Fitting a nanobody to a DUF6894 domain

The site in question posed a mixed chemical problem. Its strands and loops set acidic and basic side chains close to aromatic and aliphatic ones, and any partner covering such a surface has to make up for the water it strips from the polar groups. The target was a DUF6894 domain-containing protein from Methylobacterium, and the binder was a nanobody. Every structure and every verdict on binding here was predicted, and none was measured.

The target had this sequence: MPRFYFDLDDGRHSTPDEEGGDHVDAEAARKELVGSLAQMANDQLPDGNVRDFYGILKDANGKALFKATISLRSGWIT

The nanobody started as: QVQLVESGGALVQPGGSLRLSCAASGFTDDTARMSWYRQAPGKEREWVAAIIIEFDITSYEDSVKGRFTISRDDARNTVYLQMNSLKPEDTAVYYCARLVSSGRRAAEYWGQGTQVTVSS

Co-folded model of the target and the binder:
């Protein structure tokens, strides 16, 4: 199975994935990246009215294949 | 060879403004995180702001939100920090940093710093 790498960033720190993981294909890896990003947001929100989380999917050669963000934009309606 | 060079540090009065620049050269990556850090005398270096180049996403430490703005000029390969409403507690050496991640490797590169002094 091909190996893929997830770089995750919570706005303050980027955590490069130096270990990686084996996946059936890039679509399976993409789904896992998005799930990991959603879990990161779940663990850290709420934290103010504006937060961004992002992830990059890379192949074994370091080529970026897919990017995703989860963003909170919120405020009281006046 | 890769290089980051900060400029724009100066002495200013409280309430004043400065724009810092970080010129990058020799980098070939597309997914870099560019950050500003600062270090006041006798203190630990602290994160100030970051820009995620590919996504055009910016983030800020709480004490600078609304006063500082990070931006990028792709044509000049330069990142800026616009600092408004400066306070004495903003006095520090300001460093830019670039996180490069490629395959199984990651490296963080630093500039030499530029001094910002906010004083009457």
């Amino acid at each position: 199975m091909p190996r893929f790498y997830f770089d995750l960033d919570d706005g303050r720190h980027s955590t490069p994935d130096e270990e990686g993981g084996d996946h059936v294909d890039a679509e399976a890896a993409r789904k896992e990246l998005v799930g990991s990003l959603a879990q990161m947001a779940n663990d850290q929100l709420p934290d103010g009215n504006v937060r961004d989380f992002y992830g990059i999917l890379k192949d074994a050669n370091g080529k970026a294949l897919f990017k995703a963000t989860i963003s909170l934009r919120s405020g009281w309606i006046t | 060879q890769v290089q980051l060079v900060e400029s724009g540090g100066a002495l200013v009065q409280p309430g004043g403004s400065l724009r810092l620049s970080c010129a990058a050269s020799g980098f070939t990556d597309d997914t870099a995180r560019m950050s500003w850090y600062r270090q006041a005398p006798g203190k630990e270096r602290e994160w100030v702001a970051a820009i995620i180049i590919e996504f055009d996403i910016t983030s800020y430490e709480d004490s600078v939100k609304g006063r500082f703005t990070i931006s990028r000029d792709d044509a000049r390969n330069t990142v800026y920090l616009q600092m408004n409403s400066l306070k004495p507690e903003d006095t520090a050496v300001y460093y830019c940093a670039r996180l490069v991640s490629s395959g199984r490797r990651a490296a963080e590169y630093w500039g030499q710093g530029t001094q910002v002094t906010v004083s009457s």

Residues are numbered sequentially along each chain, with no antibody scheme. Every replacement was in the binder, and each mutant was made from, and compared with, the best design so far.

With R33Q in CDR1 and I57P in CDR2, the binder was predicted to bind less strongly. The pair removed a positive charge and restricted the backbone, but neither this mutant nor the starting design could be placed reliably on the target, so no contact could be blamed.

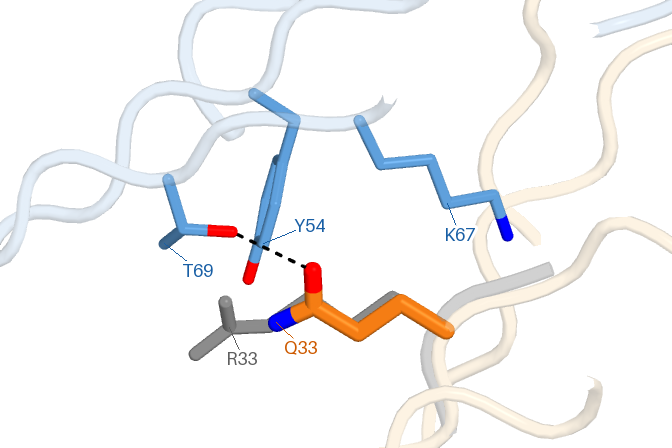
R33Q near target Y54, K67 and T69, with the old binder laid onto the new pose, the old side chain gray, the new one orange and target residues blue. The close-ups each come from a single predicted structure, whose polar contacts are dashed; some don't hold up in repeat predictions, and the text doesn't count them.

For the L99K mutant, the predicted strength of binding shrank. A hydrophobic side chain in CDR3 had become a charged one, though without a trustworthy pose the cause stayed open.

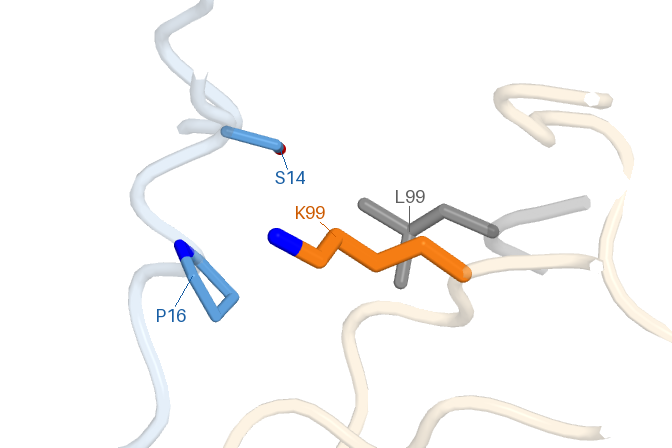
L99K beside target S14 and P16.

For G103A, binding was expected to be weaker than that of the starting design. Alanine added a methyl group to CDR3 and allowed less backbone freedom, and the binder still found no definite seat.

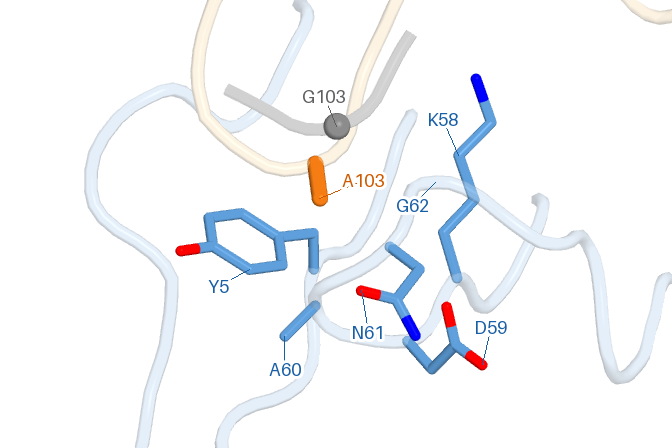
G103A with target Y5 and the stretch from K58 to G62.

Another CDR3 replacement, S101A, brought a computed decline. It deleted a hydroxyl capable of hydrogen bonding, but the model was too uncertain to identify a lost partner.

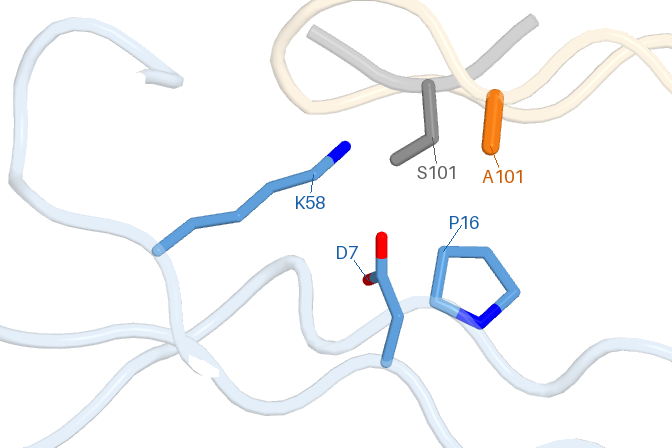
S101A among target D7, P16 and K58.

Given R33Y, the binder was predicted to hold the target less tightly. An aromatic ring in place of the CDR1 arginine left the binding geometry unresolved.

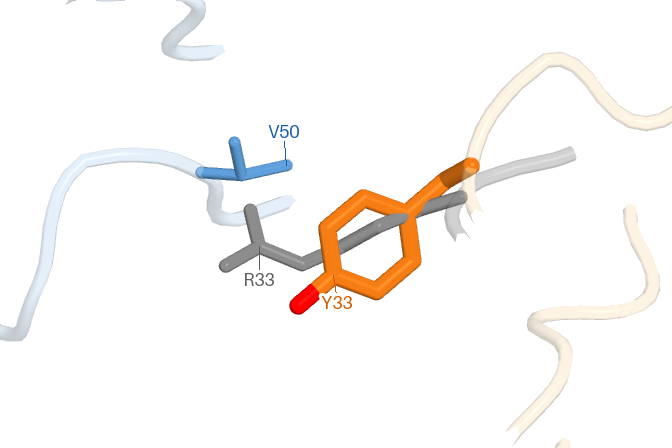
R33Y near target V50, with the old binder laid onto the new pose.

With G103F, modelled affinity fell. A large side chain thus joined a small one in faring worse than glycine at this CDR3 position, again with no dependable contacts to say why.

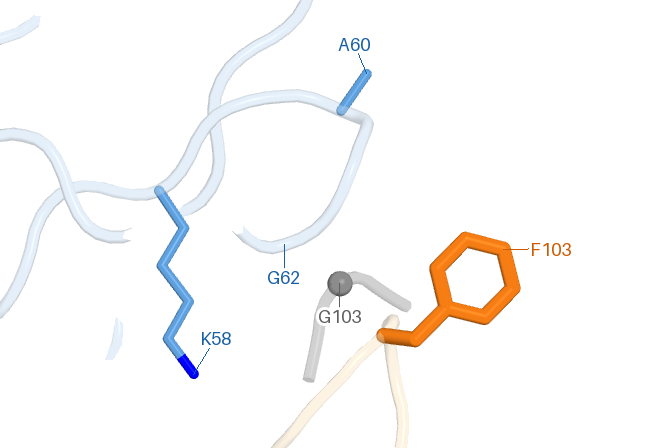
G103F beside target K58, A60 and G62.

The mutant carrying R33E and I57S was expected to bind more weakly than the start. It reversed a charge in CDR1 and made a CDR2 side chain small and polar. Its placement was uncertain, and the two effects could not be separated.

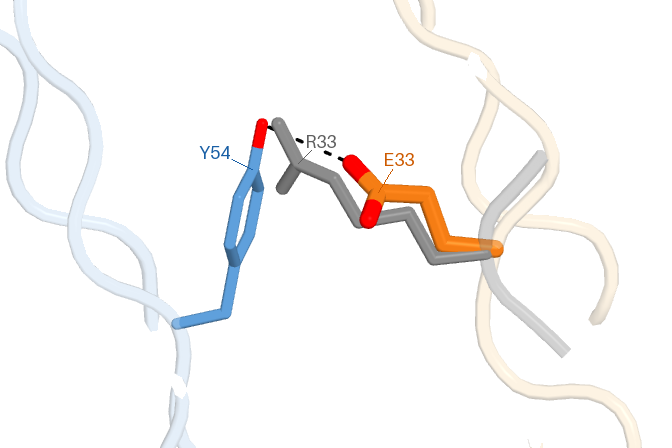
R33E near target Y54, with the old binder superimposed on the new pose.

R33N was made alone, and the predicted outcome was a decline. The short, neutral amide did not stand in for arginine, and it gave no reliable interface to interpret.

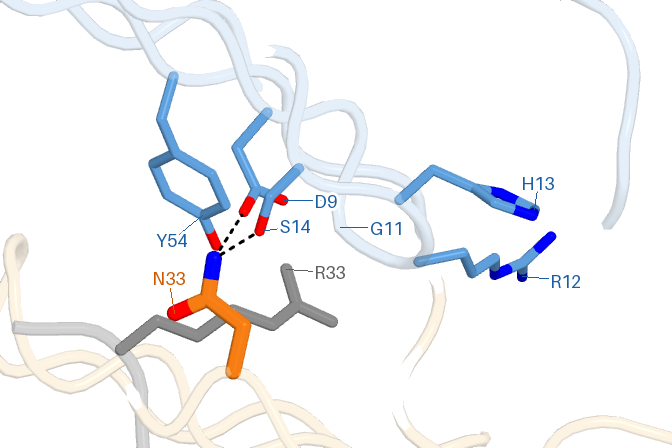
R33N with target D9, G11 through S14, and Y54.

With A106V, the binder was predicted to bind about as strongly as before. There were now contacts to describe, as the CDR3 valine rested against target P16 and E18. They brought no clear advantage, however, and alanine stayed.

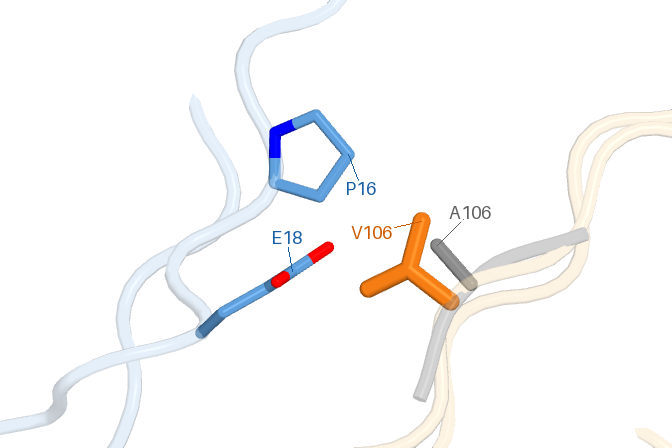
A106V beside target P16 and E18.

For T58V, the computed strength of binding held roughly steady. Exchanging a hydroxyl for a methyl left this CDR2 residue only grazing target D52, which suggested a peripheral role. The starting sequence remained the best design so far.

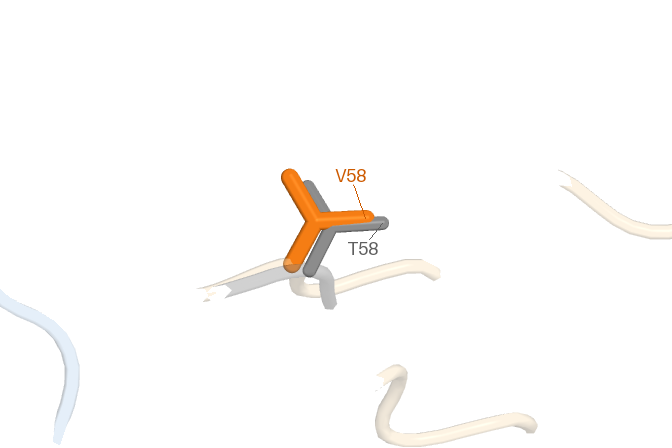
T58V, with no target residue near enough to be drawn.

For R33E together with T58I, expected binding was weaker, and no convincing pose emerged. Every mutant lacking binder R33 had now fared worse, which hinted that the arginine mattered, although here the isoleucine could have shared the blame.

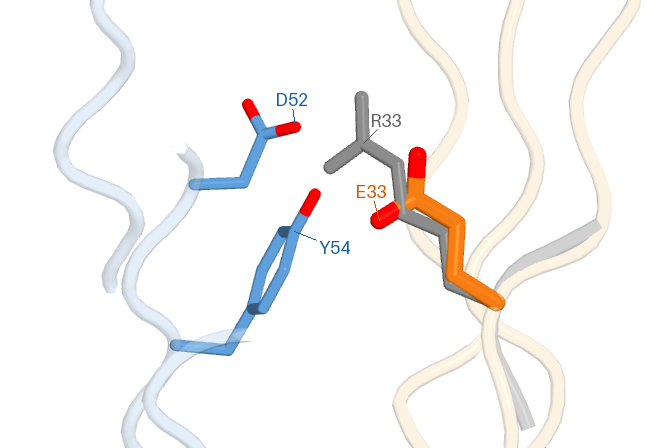
R33E near target D52 and Y54, with the old binder laid onto the new pose.

The replacement E54Y was made in CDR2, and the predicted outcome was a large improvement. Where the glutamate design had no settled position, the tyrosine lay against target I56, K58 and A64, and its backbone formed a hydrogen bond with target K67. A ring can cover an isoleucine, an alanine and the hydrocarbon stem of a lysine, whereas a carboxylate is costly to pull out of water. That difference plausibly explained the gain, and this mutant became the best design so far.

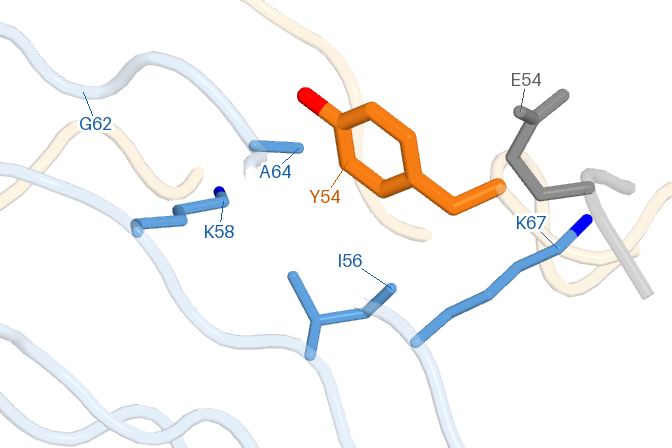
E54Y among target I56, K58, G62, A64 and K67.

When R104G was added, the binder was predicted to bind more strongly. The CDR3 arginine had leaned on target Y5, while glycine only brushed target Y5, D17 and E18. Elsewhere, binder F55 gained contact with target G55, and binder L99 lost contact with target P16. These contacts did not readily explain an improvement. Perhaps the loop settled more easily with a flexible residue and no bulky charge to accommodate. R104G was carried forward with E54Y.

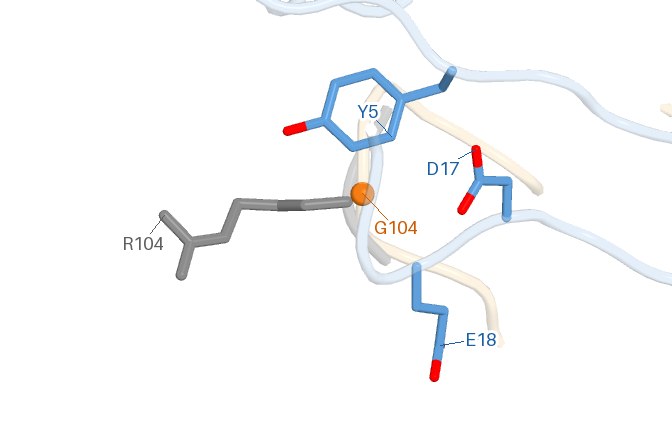
R104G with target Y5, D17 and E18.

For the mutant combining I52L and Y54L, predicted binding strength grew. Binder L52 met target D9 and Y54, as the isoleucine had. Binder L54 kept the packing against target I56 and the backbone hydrogen bond to target K67, but gave up the tyrosine's reach to K58 and A64.

The surroundings shifted too. Binder D30 now touched target A64 and hydrogen bonded to its backbone, and binder R33 met target S14, while binder W47 lost contact with target G11 and binder F55 with target G55 and A68. Neither replacement could take the credit alone, but a ring at position 54 appeared dispensable as long as a hydrophobic side chain covered target I56. Both leucines were kept in the best design so far.

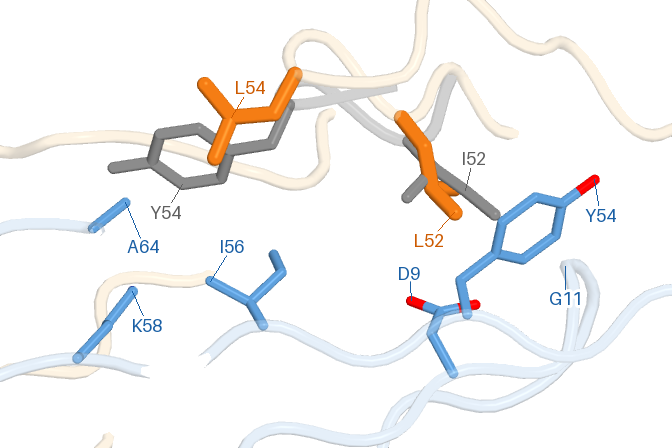
I52L and Y54L with target D9, G11, Y54, I56, K58 and A64.

For L52W with S101A, binding was expected to be far weaker than that of the best design so far. Binder L52 had sat against target D9 and Y54, and binder S101 had hydrogen bonded to target D7 and, through its backbone, to target K58. The mutant could no longer be placed with confidence. Tryptophan may have been too bulky, and alanine lacked the hydroxyl for D7, so either or both could have been responsible.

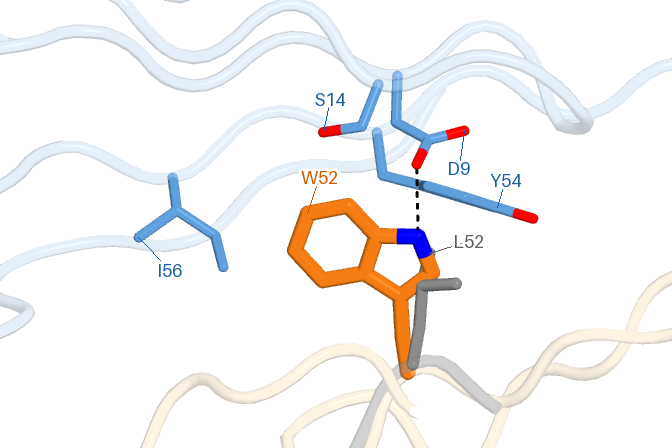
L52W among target D9, S14, Y54 and I56.

The single replacement L54Q produced a steep predicted decline. Glutamine preserved the contact with target I56 and the backbone bond to K67, and it also reached target A64. Binder D30 even gained a backbone hydrogen bond to target K58 and contact with K63, and binder F55 regained target G55. The contacts alone therefore did not account for the loss. A likelier reason was a polar amide lying against an isoleucine, which fitted the whole series at this position: tyrosine and leucine were favored, while glutamate and glutamine were not.

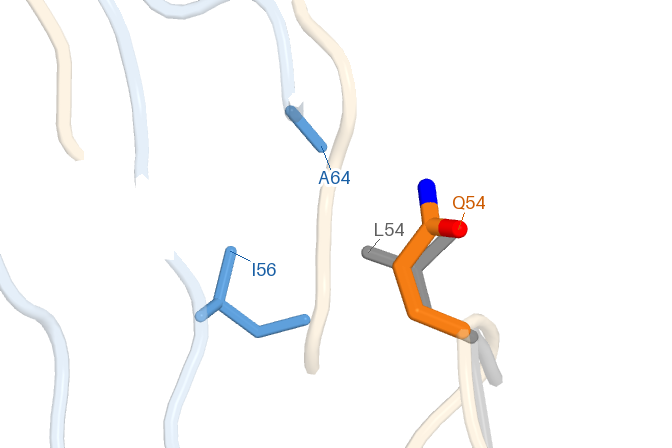
L54Q beside target I56 and A64.

With F55L and S101A together, the binder was predicted to bind far less strongly. The CDR2 phenylalanine had spanned target Y54, I56 and K67, and the CDR3 serine had bonded to target D7 and K58. With both changed, there was no longer a well-defined pose. Weakening two loops at once may have been too much, although this mutant could not apportion the damage.

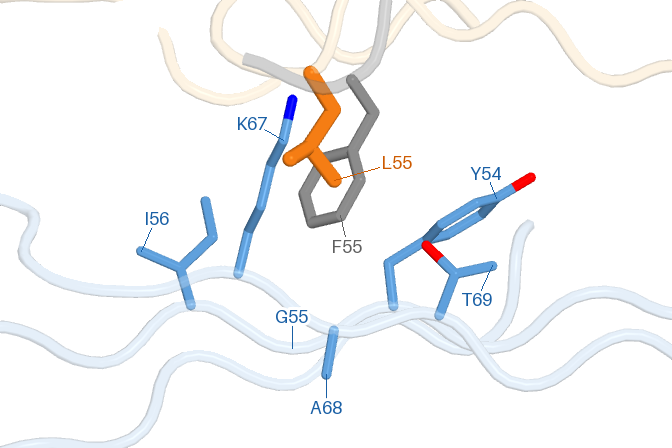
F55L with target Y54 through I56 and K67 through T69.

For S59M with G103Q, modelled affinity dropped sharply. Binder S59 had both touched target G11 and hydrogen bonded to its backbone, and methionine kept only the packing. At position 103, glycine had skimmed target Y5, A60 and G62, and glutamine did little more at Y5, A60 and N61. Hydrogen bonds from binder R33 and S102 to the backbones of target G11 and N61, respectively, also vanished, as did the contact of binder W47 with target R12. The fit to two target loops seemed to have loosened, though neither replacement was tested alone.

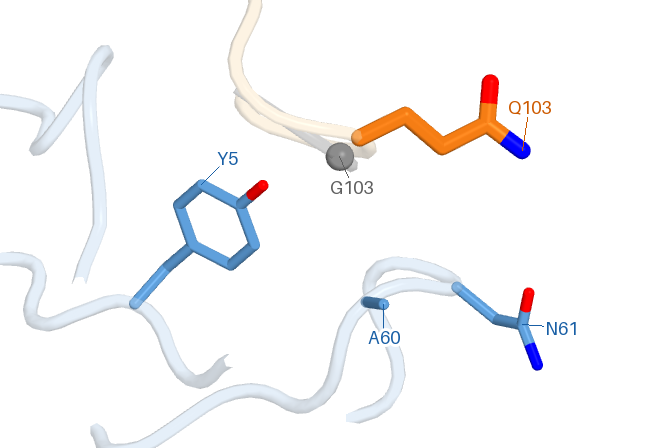
G103Q near target Y5, A60 and N61.

For F55L by itself, expected binding was far weaker than that of the best design so far. Leucine still met target Y54 and K67 but no longer reached I56, and neighboring binder L54 lost I56 as well. Binder D30 let go of target A64. Binder T31 gained packing and a hydrogen bond with target K58, and binder R33 met target H13, but these did not compensate. The broad phenyl ring was apparently needed to keep CDR2 seated over target I56, even with binder S101 intact.

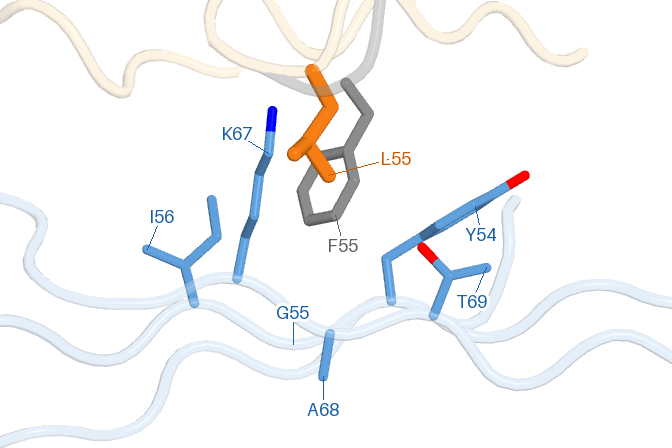
F55L among target Y54, G55, I56, K67, A68 and T69.

The best design overall carried I52L, E54L and R104G relative to the start. It was predicted to bind far better than the starting nanobody, with an interface modelled at moderate confidence.

Its sequence was: QVQLVESGGALVQPGGSLRLSCAASGFTDDTARMSWYRQAPGKEREWVAAILILFDITSYEDSVKGRFTISRDDARNTVYLQMNSLKPEDTAVYYCARLVSSGGRAAEYWGQGTQVTVSS

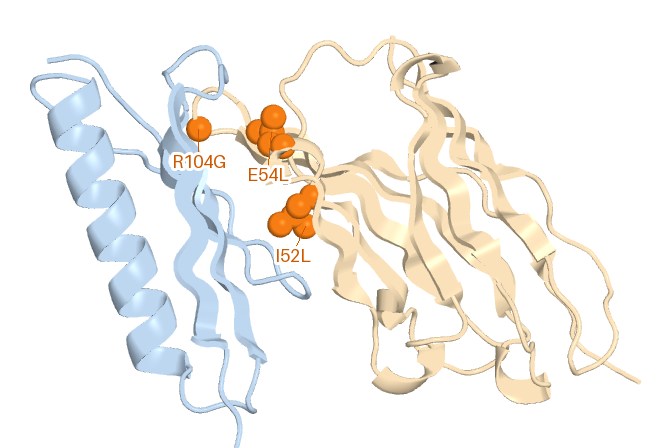
The whole final complex, with the target pale blue, the binder pale orange and the side chains that differ from the start as orange spheres.

What, then, did this target want from a binder? Above all, the predictions favored a hydrophobic CDR2 over its strands. Binder L52 and I57 lay against target Y54, binder L54 covered target I56 while making a backbone hydrogen bond to K67, and binder F55 bridged these same target residues. The evidence was clearest for a hydrophobic side chain at position 54 and for phenylalanine over leucine at 55.

Around that center, the favored design placed polar partners. Binder R33 formed a salt bridge with target D9 and hydrogen bonds to the backbone of G11 and R12. Binder S101 bonded to target D7 and K58, while binder D30, S59 and S102 bonded to the target backbone at A64, G11 and N61, respectively. Further packing came from binder W47 on target R12, from L99, back in contact with target P16, and from A106 on target P16 and E18. Several of these roles rested on the model alone.

The predictions also favored glycine at binder positions 103 and 104. They argued against glutamate or glutamine at 54, leucine at 55, lysine at 99, and the loss of R33 or the S101 hydroxyl. Bulkier residues at 52 and 59 were suspect too, though they were tried only alongside other replacements. Added contacts did not by themselves improve predicted binding, which seemed to depend more on each side chain suiting the surface beneath it.